The starting design was a 126-residue nanobody (VHH) modelled against a largely helical patch of YhbY, a ribosome assembly RNA-binding protein from Gammaproteobacteria.

Target sequence: MSKYTNKQIRHLRSLAHERKPVVIIGDKGLTQGVVDEIKNALEIHELIKVKIRTEEREDRNEMINLITQRTGSTQVQLVGHIVTLFKRSKEAKIPLPKS

Starting nanobody: QVQLVESGGGLVQAGGSLRLSCAASGLTFSRVVMAWFRRAPGKEREFVAAIYWRIGFAYYADSVKGRFTISRDHAKNTVSLQMNSLRPEDTAVYYCAAGYLNPNSNVPSGSSYNYWGQGTRVTVSA

Predicted complex (target, then binder):
Amino acid sequence: MSKYTNKQIRHLRSLAHERKPVVIIGDKGLTQGVVDEIKNALEIHELIKVKIRTEEREDRNEMINLITQRTGSTQVQLVGHIVTLFKRSKEAKIPLPKS
Amino acid sequence: QVQLVESGGGLVQAGGSLRLSCAASGLTFSRVVMAWFRRAPGKEREFVAAIYWRIGFAYYADSVKGRFTISRDHAKNTVSLQMNSLRPEDTAVYYCAAGYLNPNSNVPSGSSYNYWGQGTRVTVSA
């Protein structure tokens, strides 16, 4: 069940277009330190890109699912090895279209 | 058929270290989480640590965080628990467990795990 409407997702994708990854998951894989880094980036920016250096699609998908669950974020887009995540911060910095 | 075999238990003085190992066979290693649980005499089984087999993400109980490290070796199909700074309260039978969990599963809950080893005894003396 989607947390956001198609219109809201399209808006977020548009905002993310020119953004660069702020977190890179490399050889050490997903650690609690990386999860904490993503949580902090989401609170500051709400909408971030994460680059995931894995060879196997199933591993990347497992990481993304765990990340969204542990950070409370939503996957907005996945292009290759770069996932776009969104989580509304306490400040609600990025306005979303109402419907 | 899945088999989990623990080893490495024993007697150690407080402040000492032990390394437990769990050899796994017969598992399909897609979306597998491997875990250590322990049961002290007269107490309920409690969660110690878990690791997602493929991606390496690890969970720890608060009581062991910073002292214990879980790791896995893909080539040997083993999961290990390095236990440092041991305390008498760590005395227990330690069990290896495996389950096919998704991100929504309750990793610390024993009911999430389908397969269990027979256990290895760890005794920490004062």
């Amino acid at each position: 069940m989607s947390k956001y409407t198609n219109k809201q997702i399209r808006h977020l994708r548009s905002l993310a277009h020119e953004r660069k990854p702020v977190v890179i998951i490399g050889d050490k894989g997903l650690t609690q330190g990386v999860v904490d880094e993503i949580k902090n980036a989401l609170e500051i920016h709400e909408l971030i890109k994460v680059k995931i250096r894995t060879e196997e699609r199933e591993d990347r998908n497992e990481m993304i699912n765990l990340i969204t669950q542990r950070t409370g974020s939503t996957q907005v887009q996945l292009v290759g090895h770069i996932v776009t995540l969104f989580k509304r911060s306490k400040e609600a910095k990025i306005p979303l279209p109402k419907s | 058929q899945v088999q989990l075999v623990e080893s490495g238990g024993g007697l150690v003085q407080a402040g000492g270290s032990l390394r437990l190992s769990c050899a796994a066979s017969g598992l399909t290693f897609s979306r597998v989480v491997m875990a250590w649980f322990r049961r002290a005499p007269g107490k309920e089984r409690e969660f110690v640590a878990a690791i997602y087999w493929r991606i390496g993400f690890a969970y720890y109980a608060d009581s062991v965080k910073g002292r214990f490290t879980i790791s896995r070796d893909h080539a040997k199909n083993t999961v290990s628990l390095q236990m440092n700074s041991l305390r008498p309260e760590d005395t227990a039978v330690y069990y290896c467990a495996a389950g096919y969990l998704n991100p929504n599963s309750n990793v610390p809950s024993g009911s999430s795990y389908n397969y269990w080893g027979q256990g290895t005894r760890v005794t920490v003396s004062a």

All structures and effects on binding here were computational predictions, not measurements. Residues are numbered sequentially along each chain, without an antibody numbering scheme.

CDR2 made most of the starting contacts. Binder Phe57 lay against target Leu30, Thr31, Gln32, Val35 and Leu66, and binder Ile55 against target Asp59, Glu62 and Met63. Around them, binder Tyr52 met target Leu66, binder Arg54 formed a salt bridge with target Asp59, and binder Tyr59 hydrogen-bonded to target Arg70. In CDR3, Pro103 rested on target Asn65 and Gln69.

A script chose the substitutions. Each variant was built on and compared with the best design so far, called the reference.

## Variant 1: R31G+F57Y

Binder Arg31, in CDR1, only grazed target Glu62, while binder Phe57 covered the patch around target Leu30 and Val35. R31G+F57Y was predicted to impair binding and was dropped. No reliable pose emerged, so the new contacts were unknown. A tyrosine hydroxyl may be costly to bury among aliphatic side chains, but its effect could not be separated from that of the glycine.

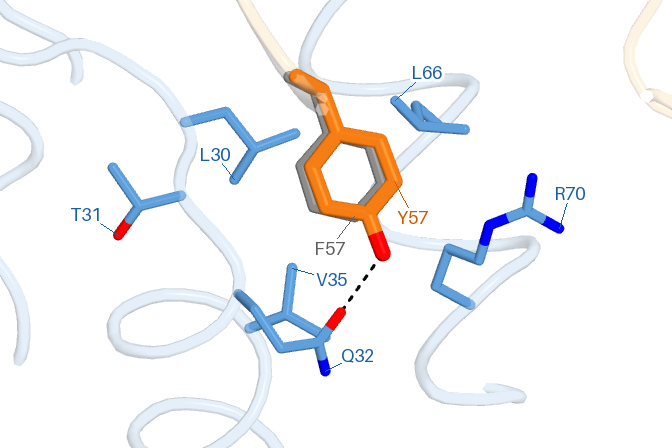
F57Y, with the old side chain in gray, the new one in orange, and target residues including Leu30, Val35 and Leu66 in blue. These views use one predicted model apiece and draw its polar contacts as dashes; a bond that most other predictions lack is treated as absent in the text.

## Variant 2: F57V+P103W

This pair replaced the binder's Phe57 ring along with Pro103, whose backbone hydrogen-bonded to target Gln69. The predicted call was a large reduction in binding. The variant could not be placed with confidence. Valine is hydrophobic but probably too short to cover the same surface as phenylalanine, and tryptophan may have crowded the helix beside CDR3.

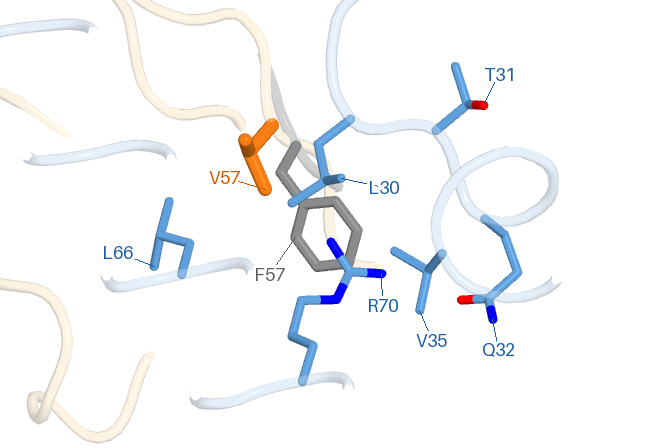
F57V beside target Leu30, Thr31, Gln32, Val35 and Leu66.

## Variant 3: R31Y+R54S

Two binder arginines were replaced: Arg31, at the edge of target Glu62, and Arg54, paired with target Asp59. The R31Y+R54S variant was computed to bind less tightly than the reference. Its pose was uncertain. Removing two positive charges opposite an acidic stretch could have weakened the attraction, though the added tyrosine may also have mattered.

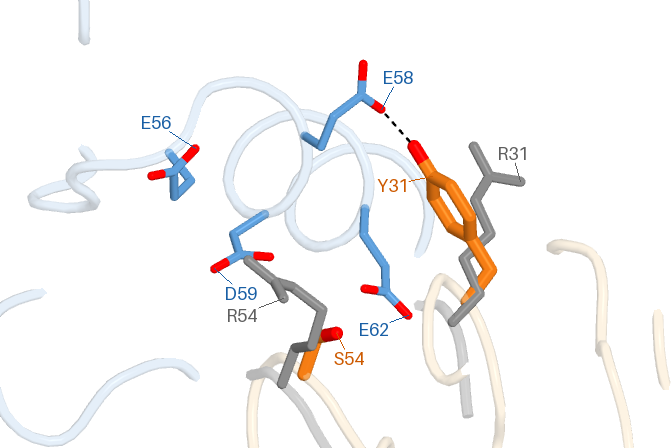
R31Y and R54S near target Glu56, Glu58, Asp59 and Glu62.

## Variant 4: I55Y+P103Y

Tyrosines replaced binder Ile55, which sat against target Asp59, Glu62 and Met63, and binder Pro103, next to target Asn65 and Gln69. This form was expected to grip the target far less tightly. There was no dependable pose to inspect, but two large rings in place of compact side chains might have held the nanobody away from the helix.

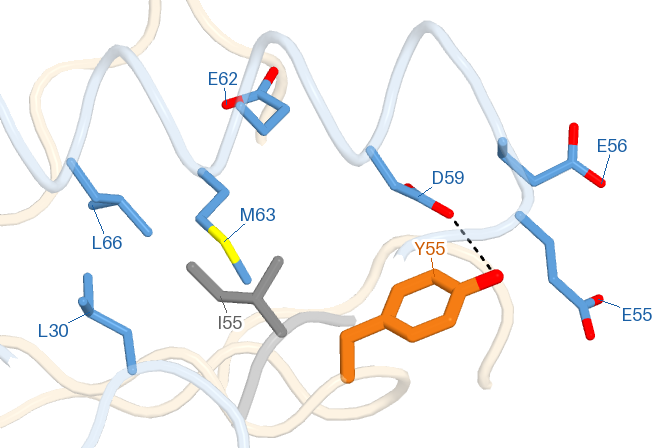
I55Y among target Leu30, Asp59, Glu62, Met63 and Leu66.

## Variant 5: G56S+F57H

Binder Gly56 just brushed target Leu30, while its neighbour Phe57 packed against that leucine and the surrounding patch. G56S+F57H impaired predicted binding severely. No trustworthy placement was found. Histidine keeps a flat ring but is smaller and more polar, which probably suits this patch poorly, and serine may have restricted a backbone shape available to glycine.

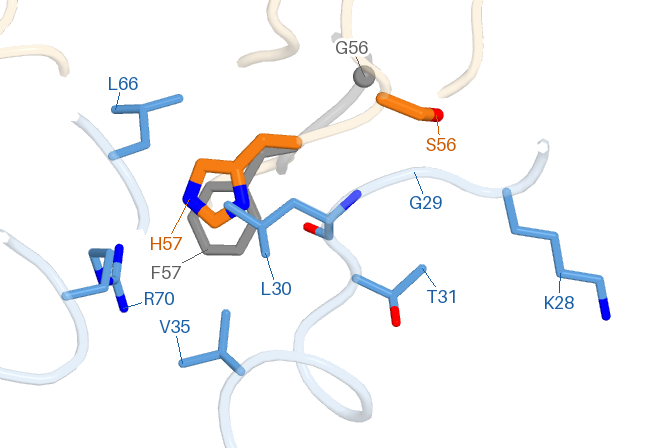
G56S and F57H near target Lys28, Gly29, Leu30, Val35 and Leu66.

## Variant 6: I55Y+N104L

Here the change at binder Ile55, which lay against target Met63 and its acidic neighbours, was paired with one at binder Asn104, which hardly reached target Gln69. The prediction was much weaker binding, with the pose unresolved. A second loss involving I55Y cast suspicion on the tyrosine, although neither variant tested it alone.

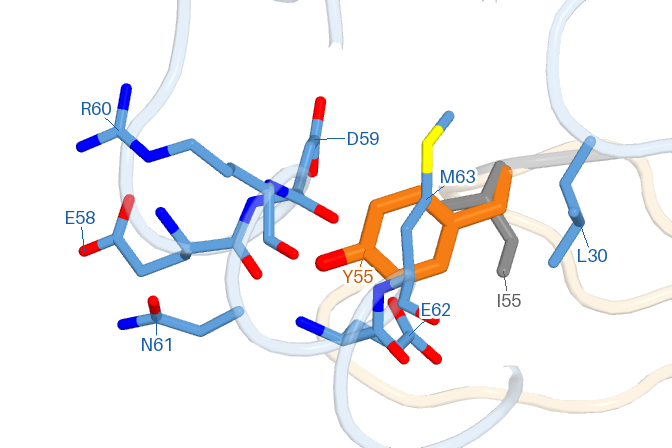
I55Y laid onto the reference pose, near target Leu30, Asp59, Glu62 and Met63.

## Variant 7: I55S+P103W

Binder Ile55 and Pro103 touched successive stretches of the target helix running through Asp59 and Gln69. With I55S+P103W, the complex was predicted to be far weaker than the reference. The modelling did not settle on a pose. Serine would give up most of isoleucine's nonpolar surface, and tryptophan may again have been too bulky at position 103.

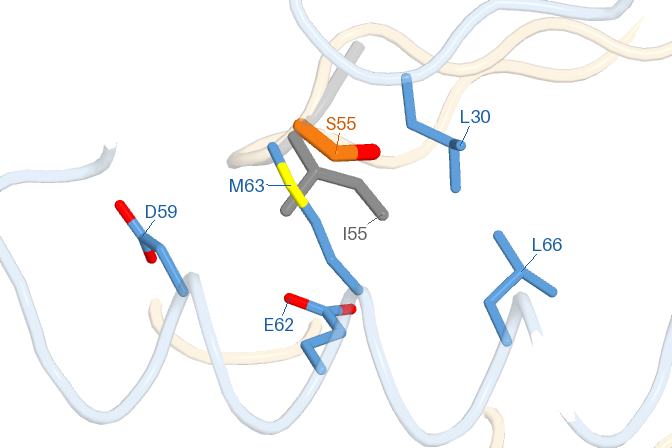
I55S laid onto the reference pose, with target Leu30, Asp59, Glu62, Met63 and Leu66.

## Variant 8: R31K+F57V

Binder Arg31, marginally in contact with target Glu62, became lysine, and binder Phe57, on the target's Leu30 patch, became valine. This form had a much looser predicted grip. Its contacts could not be read reliably. Since R31K kept the charge at a peripheral site, loss of the aromatic ring was the likelier cause.

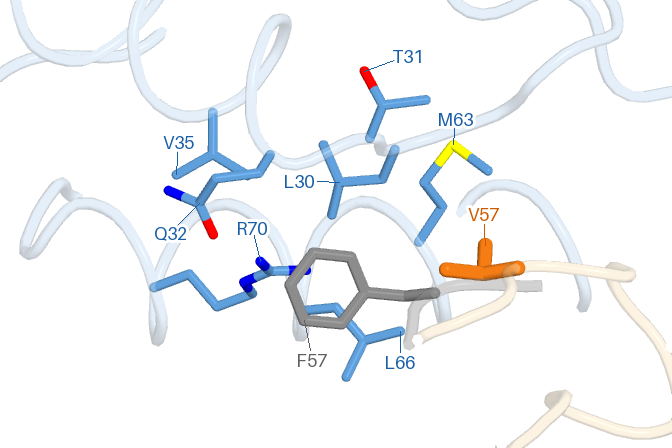
F57V with target Leu30, Val35, Met63, Leu66 and Arg70.

## Variant 9: I55N+P103L

This variant changed binder Ile55, beside target Met63, and binder Pro103, beside target Asn65 and Gln69. I55N+P103L sharply impaired modelled binding and gave no convincing pose. Asparagine is not far from isoleucine in size, so its polarity may have been the trouble, but the leucine could also have contributed.

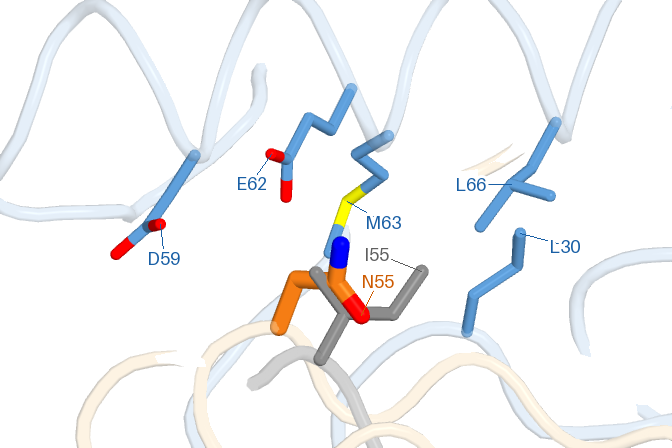
I55N among target Leu30, Asp59, Glu62, Met63 and Leu66.

## Variant 10: I55Y+F57S

Binder Ile55 and Phe57 together covered the target surface from Leu30 across to Met63 and Leu66. The computed call for I55Y+F57S was reduced binding. The binding mode was left uncertain, and a ring added at position 55 apparently could not stand in for the one removed at 57.

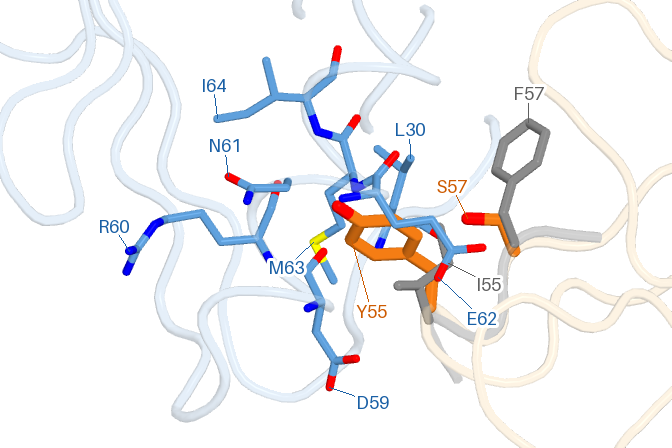
I55Y and F57S laid onto the reference pose, near target Leu30, Asp59, Glu62 and Met63.

## Variant 11: R54S+P103V

Binder Arg54 supplied the salt bridge to target Asp59, and binder Pro103 leaned on target Asn65 and Gln69. The R54S+P103V variant was predicted to bind about as tightly as the reference, so the starting design stayed in place.

Binder Ser54 now hydrogen-bonded to target Asp59. Binder Val103 packed against target Asn65 and Leu66, with a backbone hydrogen bond to target Glu62. Binder Ile55 gained a backbone-to-backbone hydrogen bond with target Leu30 but left Glu62, and binder Phe57 lost target Thr31 and Gln32. The gains and losses may simply have cancelled.

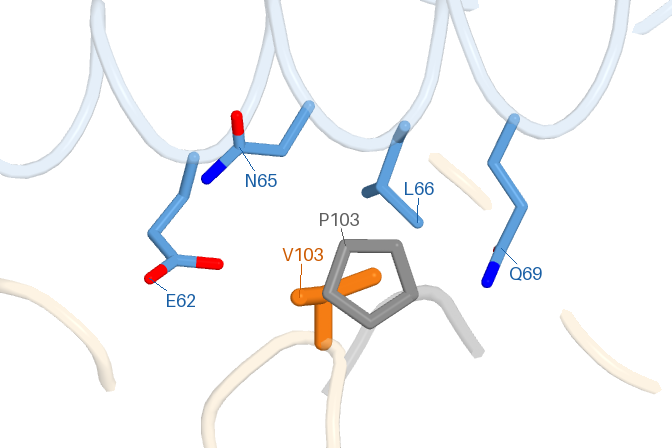
P103V beside target Glu62, Asn65, Leu66 and Gln69.

## Variant 12: R54M+G56V

Nonpolar residues replaced binder Arg54, the partner of target Asp59, and binder Gly56, which skimmed target Leu30. This form was expected to hold the target far more weakly. No pose was credible enough to interpret. Methionine offers neither arginine's salt bridge nor serine's hydrogen bond to the aspartate, and a branched valine may have strained the CDR2 turn.

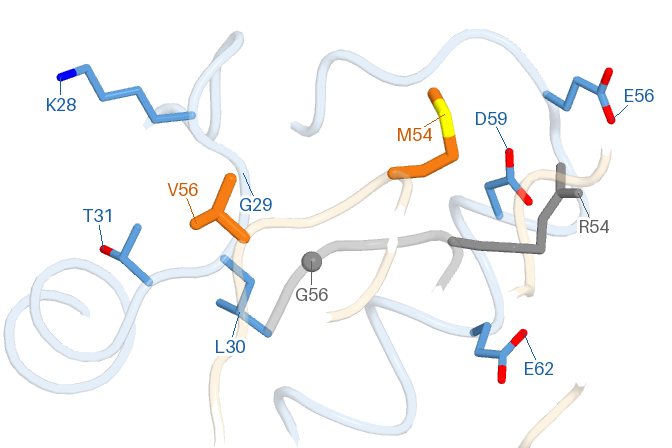
R54M and G56V near target Gly29, Leu30, Asp59 and Glu62.

## Variant 13: Y52R+N104H

Binder Tyr52 rested against target Leu66, and binder Asn104 made only glancing contact with target Gln69. Y52R+N104H improved predicted binding, and both substitutions were carried into the new reference.

Binder Arg52 formed a salt bridge with target Glu62, as did binder Arg31, while His104 had no consistent partner. Binder Ile55 gained the backbone hydrogen bond with target Leu30, and binder Arg72 bonded to the backbone of target Asp27. Binder Phe57 lost contact with target Thr31, Gln32 and Val35. Placing a positive charge opposite the acidic helix was the most plausible source of the gain, although Y52R was not tested alone.

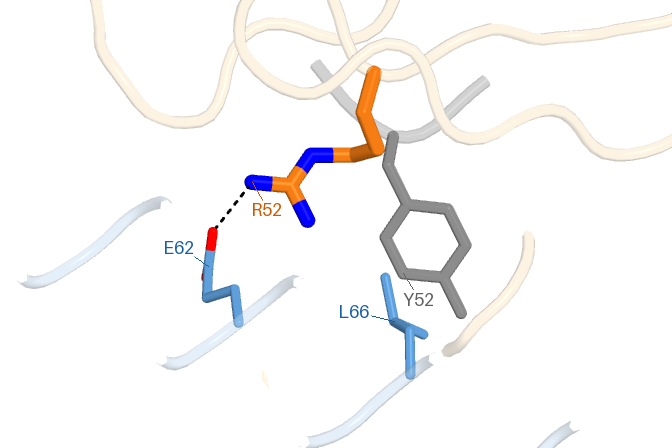
Y52R with target Glu62 and Leu66.

## Variant 14: R31G+P103V

In the new reference, binder Arg31 was paired with target Glu62, and binder Pro103 no longer held a steady contact. The prediction for R31G+P103V was enhanced binding, and this variant became the reference.

The pose shifted. Binder Gly31 made no lasting contact, but Val103 settled against target Asn65, Leu66 and Gln69. Binder Ser30 gained a hydrogen bond to target Glu58, and binder Phe57 recovered target Thr31 and Gln32. The hydrogen bonds from binder Ile55 and Arg72 to the target backbone disappeared. A compact nonpolar side chain seemed to fit the helix well, and Arg31 may have been dispensable because Arg52 still engaged the same glutamate.

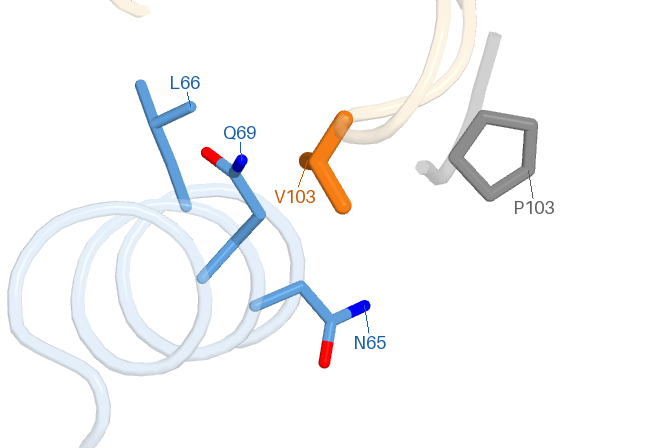
P103V with the previous binder laid onto the new pose, beside target Asn65, Leu66 and Gln69.

## Variant 15: S30R+V103R

Arginines replaced binder Ser30, hydrogen-bonded to target Glu58, and binder Val103, seated on target Asn65, Leu66 and Gln69. The S30R+V103R variant was computed to bind far less tightly than the reference and was discarded.

Binder Arg30 found a salt bridge with target Glu56, but binder Arg103 only grazed target Asn65. Binder Ile55 regained its backbone bond to target Leu30, while binder Phe57 lost target Thr31 and Gln32. The lost packing at 103 probably outweighed the new charge pair, suggesting that positive charge helped only where it fitted.

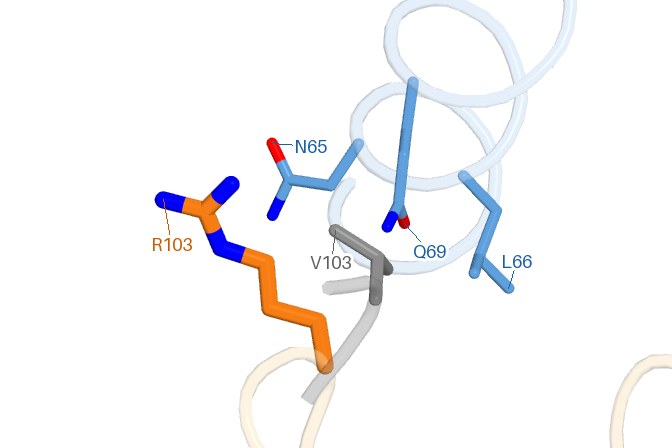
V103R beside target Asn65, Leu66 and Gln69.

## Variant 16: R52W+V103H

This pair replaced binder Arg52, salt-bridged to target Glu62, and binder Val103, packed around target Leu66. The R52W+V103H form was predicted to grip about as tightly, and the reference was kept.

Binder Trp52 took over the contact with target Leu66, and binder His103 lay against target Gln69. The backbones of binder Asn102 and His104 hydrogen-bonded to that glutamine, and binder Tyr59 packed against target Arg70. These contacts may have compensated for the lost salt bridge and valine packing.

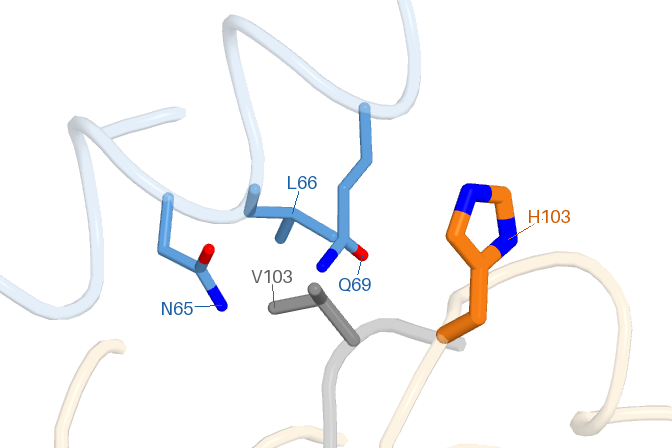
V103H beside target Asn65, Leu66 and Gln69.

## Variant 17: W53Y+A58I

Binder Trp53 and Ala58 were both in CDR2, but neither touched the target consistently. W53Y+A58I improved modelled binding and was carried forward.

Neither Tyr53 nor Ile58 made a steady contact, although binder Ile55 regained its backbone hydrogen bond with target Leu30. Direct contacts did not explain the result. The substitutions may have changed how the loop presented its other residues.

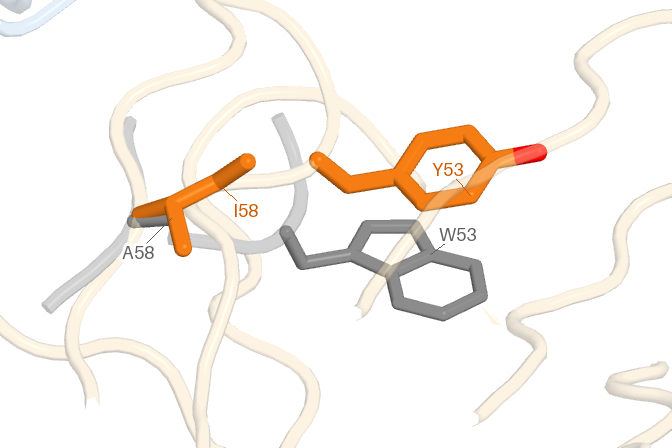
W53Y and A58I, with no target residue close enough to be drawn.

## Variant 18: S30D+F57D

In this reference, binder Ser30 hydrogen-bonded to target Asp59, and binder Phe57 lay against target Leu30, Thr31, Val35, Leu66 and Arg70. The predicted call for S30D+F57D was a large loss of binding, so the reference stood. No reliable pose was obtained. One new carboxylate would have faced an acidic surface and the other a largely hydrophobic patch, so either could have been costly.

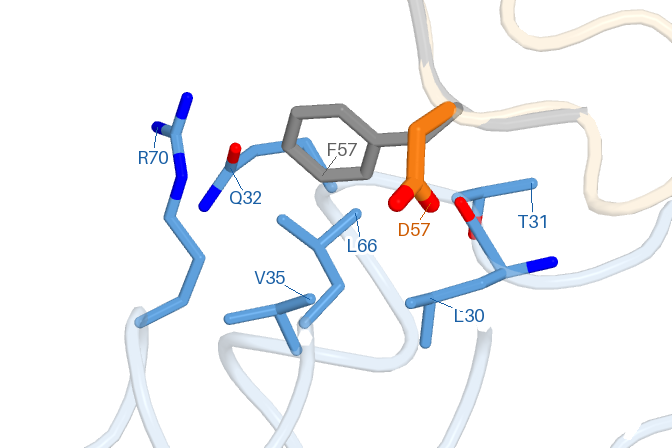
F57D laid onto the reference pose, with target Leu30, Thr31, Val35, Leu66 and Arg70.

## The final design and what the predictions favored

The best design was variant 17, carrying R31G+Y52R+W53Y+A58I+P103V+N104H. Its predicted binding was far better than that of the starting design, and its interface was modelled with confidence.

Final nanobody: QVQLVESGGGLVQAGGSLRLSCAASGLTFSGVVMAWFRRAPGKEREFVAAIRYRIGFIYYADSVKGRFTISRDHAKNTVSLQMNSLRPEDTAVYYCAAGYLNVHSNVPSGSSYNYWGQGTRVTVSA

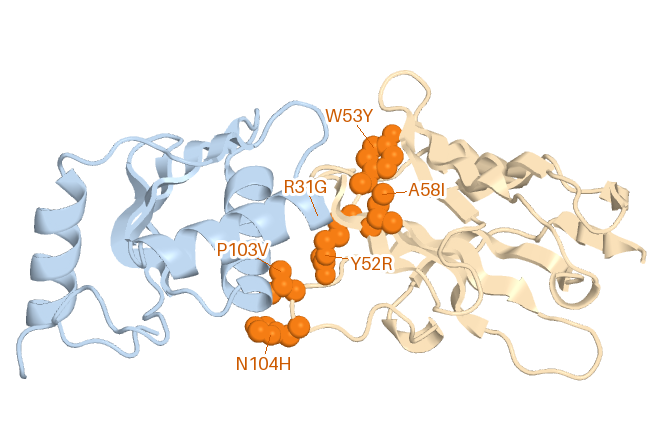
The final complex, with the target in pale blue, the binder in pale orange, and side chains that differ from the start as orange spheres.

The predictions favored a hydrophobic centre in CDR2. Binder Phe57 covered target Leu30, Thr31, Val35, Leu66 and Arg70, while binder Ile55 packed along target Asp59, Glu62, Met63 and Leu66 and made a backbone hydrogen bond with Leu30. Every variant that changed either residue lost predicted binding, though each also carried a second substitution.

Beside that centre, the acidic target helix favored positive charges and hydrogen-bond donors: binder Arg52 for target Glu62, and binder Arg54 and Ser30 for target Asp59. Further along, compact binder Val103 suited target Asn65, Leu66 and Gln69. There was some latitude, since R54S+P103V and R52W+V103H each roughly matched their references. Binder Tyr53 and Ile58 were favored as a pair despite making no steady contact.

The predictions argued against smaller, more polar or bulkier replacements at binder positions 55 and 57. On evidence from paired substitutions only, they also disfavored replacing Gly56, putting aspartate or arginine at 30, and putting tryptophan, tyrosine, leucine or arginine at 103.